Researcher: A lone histidine stands out among the loops that form this site on the LppP/LprE family lipoprotein from Dietzia sp. oral taxon 368.

The target, possibly one domain of the protein, is: MRAGPPQRRANPIVHCMIADAVATLAPFPSLPEVKWSTDPIEDNVSSDSELSAALVTLEGATISSPIHVLLFHRGKFLGTATDQAIPGVQLLDNASTSTEVAIAFKELGTPHAGQPTWTGTATFRWLDSRVYRSGELPYGITSSFPRRGDGK

The starting minibinder is: GKEEKIKELYELKEKYKDLMSKLSEETKEKLEKDSFMYFVLMNMEFHLENIEEYKEEPPEYLDKYVDDLIKDFKIVQKWLEKQ

Here is the predicted structure of the unmutated complex.
Amino acid sequence: MRAGPPQRRANPIVHCMIADAVATLAPFPSLPEVKWSTDPIEDNVSSDSELSAALVTLEGATISSPIHVLLFHRGKFLGTATDQAIPGVQLLDNASTSTEVAIAFKELGTPHAGQPTWTGTATFRWLDSRVYRSGELPYGITSSFPRRGDGK
Amino acid sequence: GKEEKIKELYELKEKYKDLMSKLSEETKEKLEKDSFMYFVLMNMEFHLENIEEYKEEPPEYLDKYVDDLIKDFKIVQKWLEKQ
Repeated sequence: MRAGPPQRRANPIVHCMIADAVATLAPFPSLPEVKWSTDPIEDNVSSDSELSAALVTLEGATISSPIHVLLFHRGKFLGTATDQAIPGVQLLDNASTSTEVAIAFKELGTPHAGQPTWTGTATFRWLDSRVYRSGELPYGITSSFPRRGDGK
Repeated sequence: GKEEKIKELYELKEKYKDLMSKLSEETKEKLEKDSFMYFVLMNMEFHLENIEEYKEEPPEYLDKYVDDLIKDFKIVQKWLEKQ
């Protein structure tokens, strides 16, 4: 298990927000019988944040298990950051703000158990009542959140 | 300890080889089209070909990692039974 901020695990209001969002997730296509866990790997969910996130995975997860990033605007669930859940996603809490969620994608297949080599990052930003995406998504995965300034 | 976990990795490697040797070409094609299962297998293969690298890892990481690889193998096995 990845370590997350400890104090957020004790907040029952945040847990309910996350659990409600998890209840809306479609089954993971490769393992449709396995439920999504309502206990996030990590989160910075706050009703005071324009944008915040919870990272969730399947019950009985391993390091290879898929992760969805749940995005919230002031506690209201907006949807998943990407259309597909993938392994190796981590919240970059130090790069995230009350209006931005930054996530990193781990280079998988590394033999070391220490700090992973990252393949890239993506940022989701609340701006003008919308969420915009920047950075790169790995493996050809897609997102319903648009890039700002595409083609420019 | 560490020696026991390394032994478990070599045992898993043999189980992995046996499983892969029994797959039909049709089943291999289904596996390659499921991006998650393909990822799990590629990750597993990479690590099982590099077991000696784990002798350098701290014991707590080794324990979790070996347990996770065993779980991943069982996940693949169960998925294959449904195909």

How is each mutant judged?

Modeller: Against the baseline, the best design so far. All structures and outcomes are computed predictions, with nothing measured in a lab.

Researcher: What does D68M+I75V do in the binder's fourth helix?

Modeller: Computed binding goes down sharply. Binder Asp68 lies against target Thr62 and Ile63 and hydrogen-bonds to the latter's backbone, while binder Ile75 meets target Leu31. Methionine cannot make that bond and valine has less reach, but the mutant has no reliable pose, and either could be responsible.

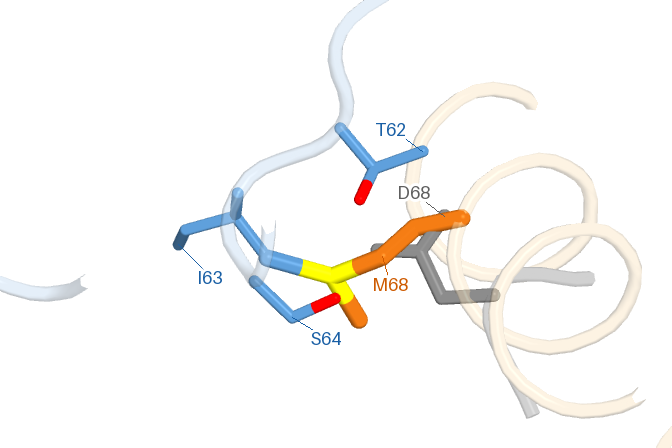
D68M near target Thr62, Ile63 and Ser64, with the old side chain gray, the new one orange and the target's residues blue. Throughout, dashed lines are the polar contacts of just the one model drawn; the description keeps to bonds found in a majority of the models.

Researcher: And H47R+W79N, in the third and fourth helices?

Modeller: That mutant is far less likely to bind, by the model. Binder His47 rests on target Thr110 and Pro111, and binder Trp79 grazes target Ser30. Losing both rings may remove useful packing, though no trustworthy placement emerges to show it.

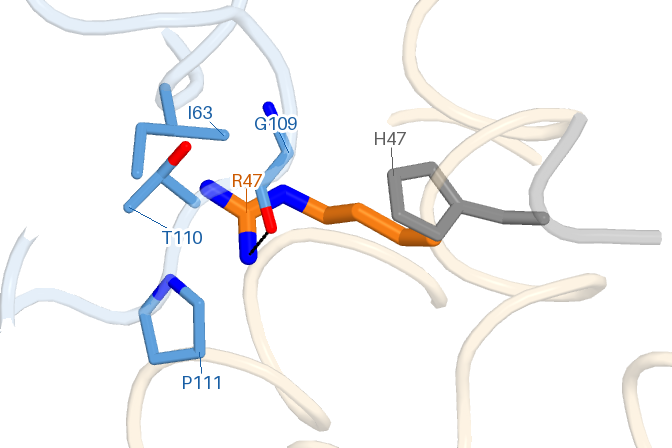
H47R near target Ile63, Gly109, Thr110 and Pro111.

Researcher: What about F36V, early in the third helix?

Modeller: It is predicted to destabilize the complex severely. Binder Phe36 nestles among target Phe28, Ser30, Leu31 and Pro66. Valine is probably too small to fill this largely nonpolar patch, and the binder no longer docks convincingly.

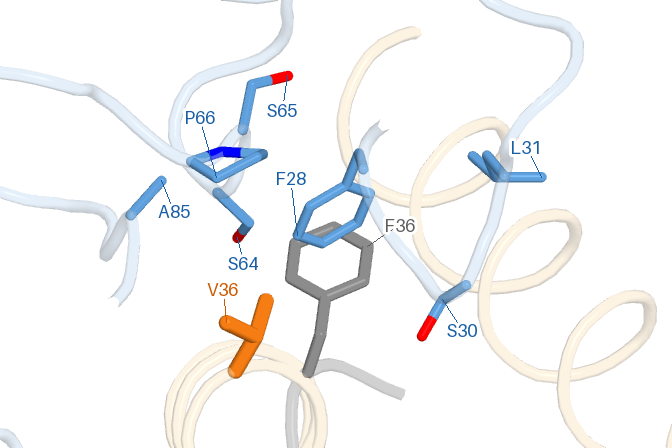
F36V among target Phe28, Ser30, Leu31 and Pro66.

Researcher: How does Y61H+D72N fare, in the fourth helix?

Modeller: Computed binding falls steeply, leaving the pose uncertain. In the baseline, binder Tyr61 contacts target Ala113, and binder Asp72 hydrogen-bonds to target Thr62 and Ser64. A neutral amide may hold those hydroxyls less well than a carboxylate, but the smaller ring at 61 could also matter.

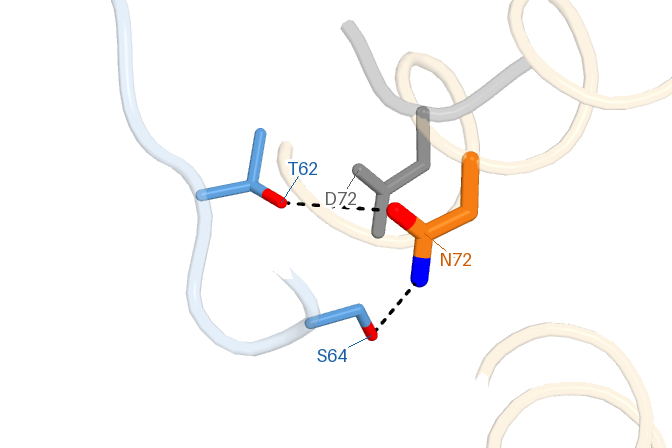
D72N beside target Thr62 and Ser64.

Researcher: What happens with M37L, in the third helix?

Modeller: By the model, it is much less likely to bind. Binder Met37 leans on target Leu31, whereas leucine finds no lasting partner. The binder shifts, and its Phe46, Glu53 and Glu57 lose interactions with target Thr110, Pro111 and His112, respectively. Branched leucine may fit this arrangement less easily than flexible methionine.

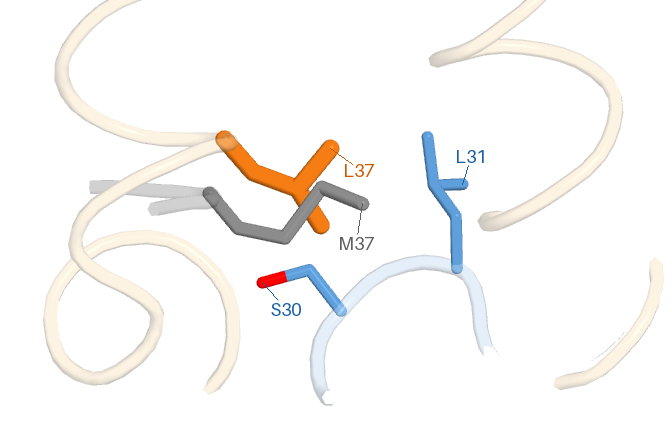
M37L beside target Ser30 and Leu31.

Researcher: And F46N, farther along that helix?

Modeller: Computed binding is about level, so the baseline stays. Binder Phe46 spans target Gly109, Thr110 and Pro111, while asparagine keeps only Gly109. Some contacts elsewhere also go, but binder Met42 gains target Leu108 and binder His47 gains target Ile63, which may compensate.

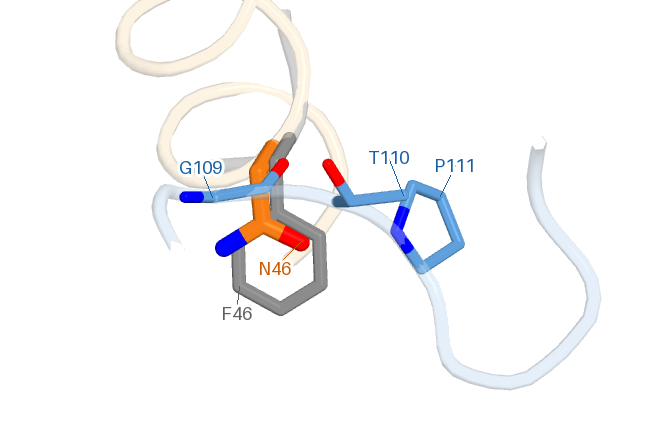
F46N near target Gly109, Thr110 and Pro111, with the old binder laid onto the new pose.

Researcher: What does M37L+H47F give, both in the third helix?

Modeller: The pair is predicted to stabilize the complex and becomes the baseline. Binder residue 37 moves from target Leu31 to Ser30, and binder Phe47 gives up histidine's contacts without forming steady new ones. In the shifted pose, binder Asp34 meets target Phe28 and hydrogen-bonds to the target's Ser30 backbone, while binder Ser35 bonds to the backbone of target Ala85. Since M37L alone fares badly, H47F makes the difference in this background, perhaps by favoring the new seating.

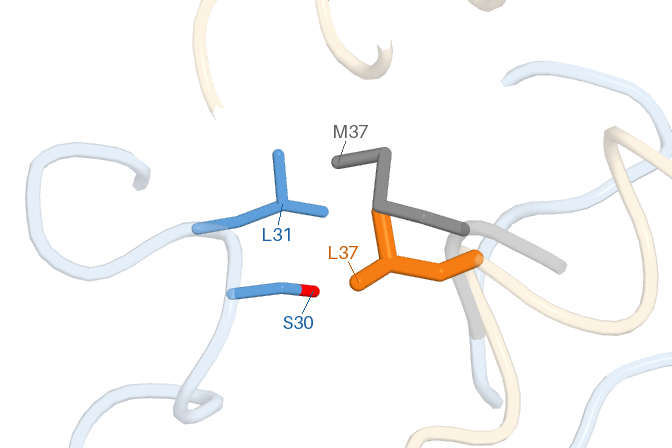
M37L with target Ser30 and Leu31.

Researcher: From there, what about D72S+I75M in the fourth helix?

Modeller: Computed binding drops a long way. Binder Ser72 keeps aspartate's hydrogen bond to target Thr62 but loses its packing there. Binder Met75 only brushes target Leu31, as isoleucine does, plus target Gly60. Binder Tyr61 and Tyr65 also lose target His112 and Pro111, respectively. The helix may sit more loosely, though neither replacement can be singled out.

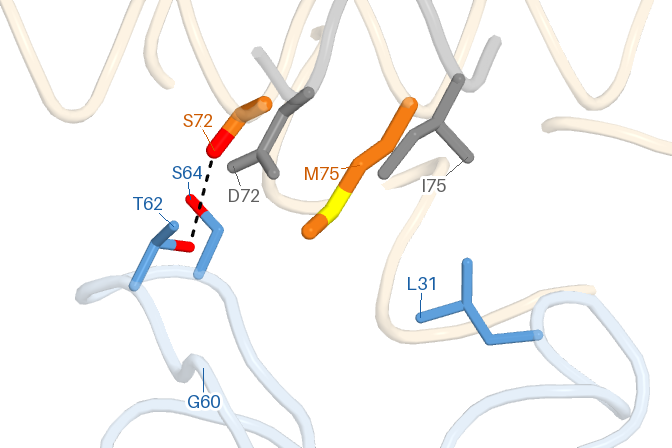
D72S+I75M near target Leu31, Gly60, Thr62 and Ser64.

Researcher: And F46K, in the third helix?

Modeller: The model makes it less likely to bind. Binder residue 46 trades target Gly109 for Leu108. Despite gains elsewhere, binder Ser35 loses target Ile86 and binder Tyr61 loses target His112. Neutral asparagine is tolerated in the starting design, so lysine's charge or length may matter more than the missing ring.

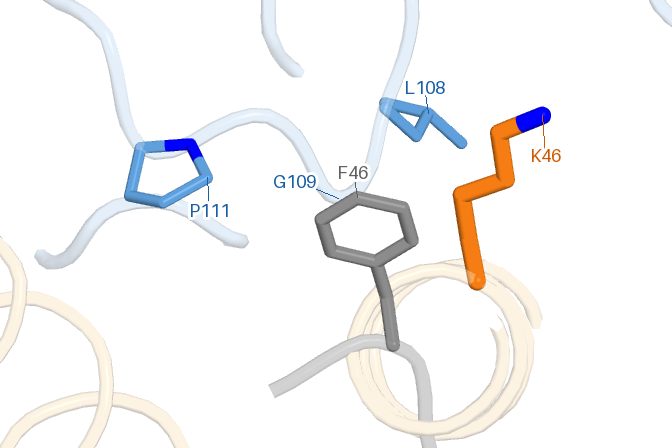
F46K near target Leu108, Gly109 and Pro111.

Researcher: What does P58L do, in the loop before the fourth helix?

Modeller: Computed binding goes up, and this replacement joins the baseline. Binder Pro58 skims target Ala113, and leucine has no consistent target contact, so the effect looks indirect. Binder Leu62 gains target Pro111 and binder Tyr65 gains target Thr110, while binder Tyr54 leaves target Pro111 and binder Asn43 loses a hydrogen bond to target Ser64. Removing proline's backbone constraint may let the fourth helix settle against the target.

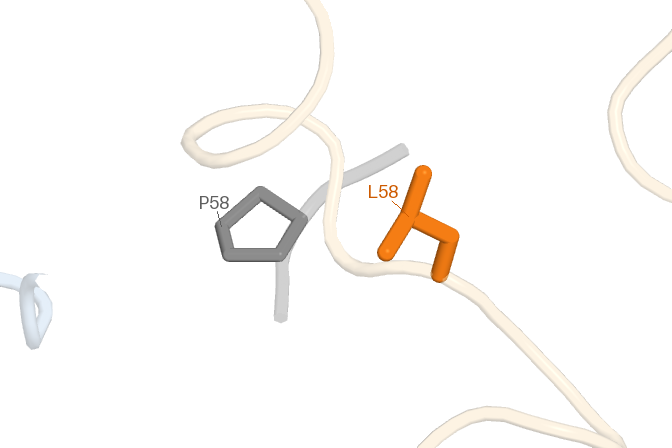
P58L, with the old binder laid onto the new pose and no target residue close enough to draw.

Researcher: How about F36P+L69E, in the third and fourth helices?

Modeller: They are predicted to destabilize the complex greatly, with no dependable pose. Binder Phe36 sits against target Phe28, Leu31, Ser64 and Pro66, while binder Leu69 hardly reaches target Ile63. Proline removes the ring, as valine does, and glutamate puts charge at a nonpolar position. Both may contribute.

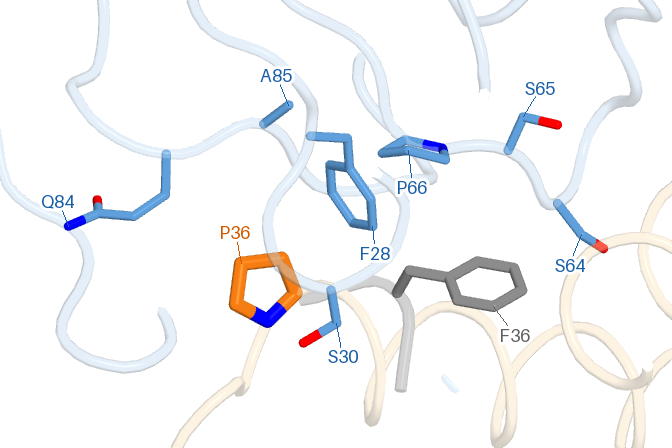
F36P near target Phe28, Ser30, Ser64 and Pro66.

Researcher: And D72Y alone, in the fourth helix?

Modeller: Binding becomes far less likely, by the model. Binder Asp72 touches and hydrogen-bonds to target Thr62, and with tyrosine no clear docking emerges. A bulky, neutral ring probably suits this polar spot poorly.

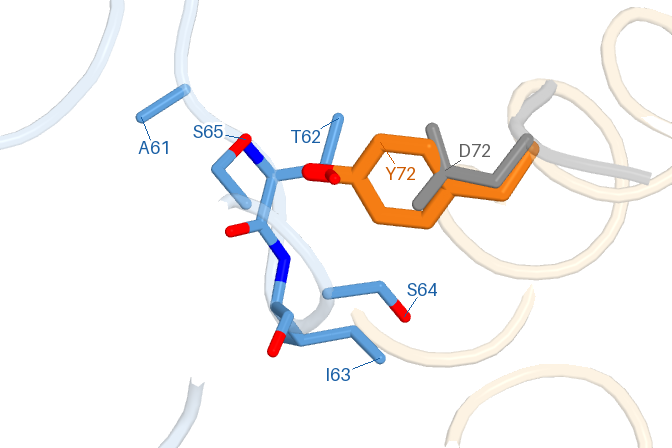
D72Y near target Thr62, Ile63 and Ser64, with the mutant laid onto the earlier design's pose.

Researcher: What about L62D, early in that helix?

Modeller: Computed binding goes down. Binder Leu62 covers target Thr110 and Pro111, whereas aspartate merely grazes target His112. Binder Phe46, Tyr61 and Tyr65 also lose packing. A short, charged side chain is probably a poor partner for the proline ring.

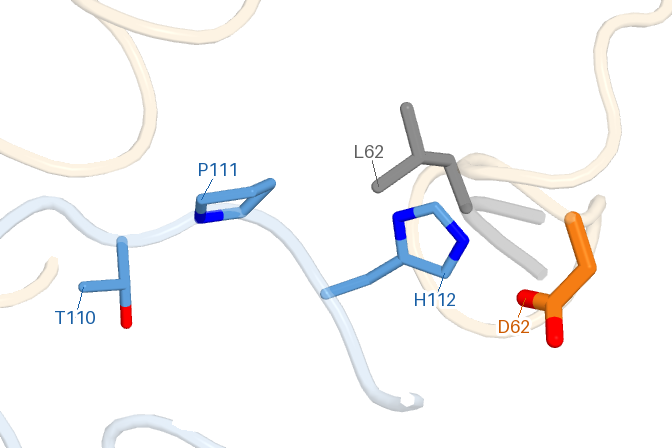
L62D near target Thr110, Pro111 and His112.

Researcher: How does L37K fare, back in the third helix?

Modeller: It is predicted to destabilize the complex strongly. Lysine replaces leucine's packing against target Ser30 with a hydrogen bond, and the binder gains some packing elsewhere. However, binder Asp34 loses target Phe28 and its bond to the target's Ser30 backbone, and binder Ser35 loses a bond to target Gln84. That network seems worth more than the gains.

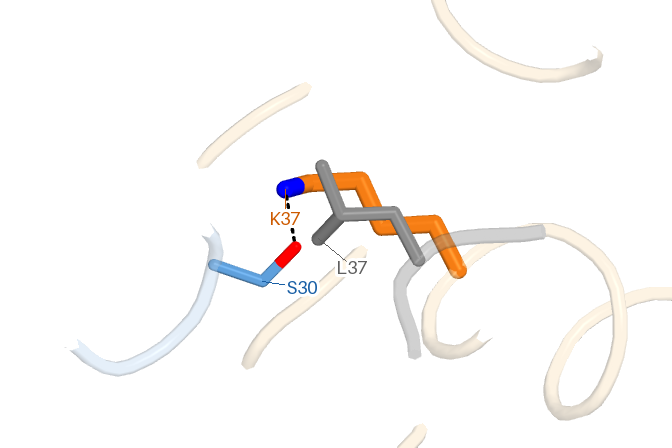
L37K beside target Ser30.

Researcher: And F39I+Y61M, in the third and fourth helices?

Modeller: Computed binding goes far down. Binder Phe39 reaches target Ile86, Pro87, Leu108 and Tyr139, but isoleucine keeps only Pro87. Binder Tyr61 lies on target His112 and Ala113, and methionine holds neither. Both replacements remove broad aromatic surfaces, a plausible cause, though their shares are unknown.

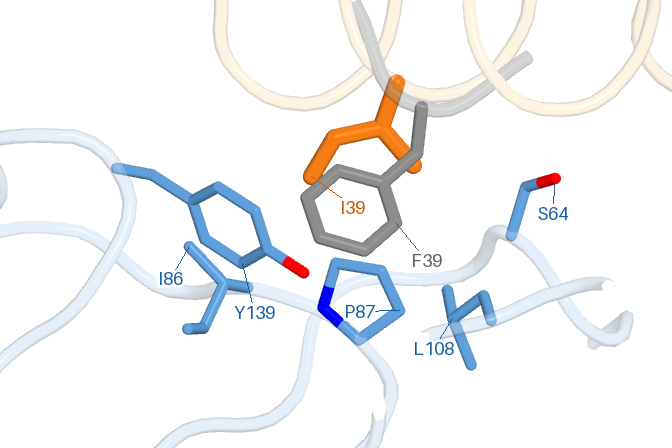
F39I among target Ile86, Pro87, Leu108 and Tyr139.

Researcher: What does S35M do, at the start of the third helix?

Modeller: The mutant is about as likely to bind, by the model, and is not carried forward. Binder Ser35's side chain hydrogen-bonds to target Gln84 and the Ala85 backbone, and touches target Ile86. Methionine instead lies against target Gln84, Tyr139 and Ile141, while the binder's backbone bond to Gln84 persists. New packing apparently offsets the lost bonds.

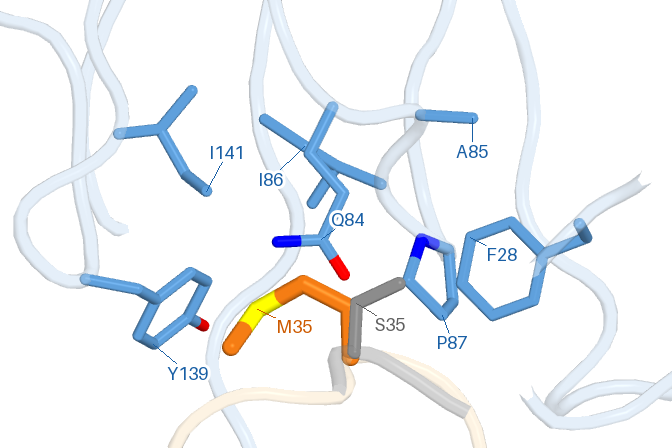
S35M near target Gln84, Ala85, Ile86, Tyr139 and Ile141.

Researcher: Which design comes out best overall?

Modeller: The one carrying M37L+H47F+P58L. By the model, it is far more likely to bind than the start, and its interface is confidently predicted, with binder Phe47 now against target Thr110.

Its sequence is: GKEEKIKELYELKEKYKDLMSKLSEETKEKLEKDSFLYFVLMNMEFFLENIEEYKEELPEYLDKYVDDLIKDFKIVQKWLEKQ

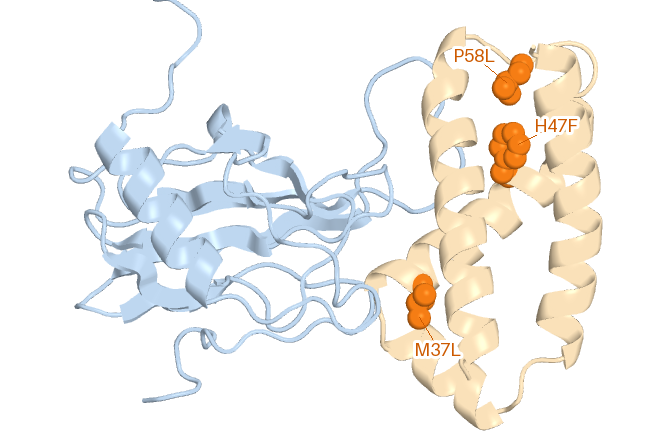
The whole final complex, with the target pale blue, the binder pale orange and the side chains of M37L+H47F+P58L as orange spheres.

Researcher: So what does this target want from a binder?

Modeller: The predictions favor nonpolar packing on its loops, bordered by short hydrogen-bonding side chains. The clearest cases are binder Phe36, an aromatic ring against target Phe28, Leu31 and Pro66, and binder Asp72, a small carboxylate at target Thr62. Binder position 62 favors a nonpolar side chain beside target Pro111. Binder Phe39, Tyr61 and Asp68 also look worth keeping, though their evidence comes from paired replacements.

The predictions also favor binder Leu37 together with Phe47, leucine at loop position 58, and a pose that lets binder Asp34 hydrogen-bond to the target's Ser30 backbone. Binder positions 35 and 46 allow some variation. The changes to avoid in the binder are shrinking residue 36, putting a bulky ring at 72, and adding lysine at 37 or 46 or aspartate at 62.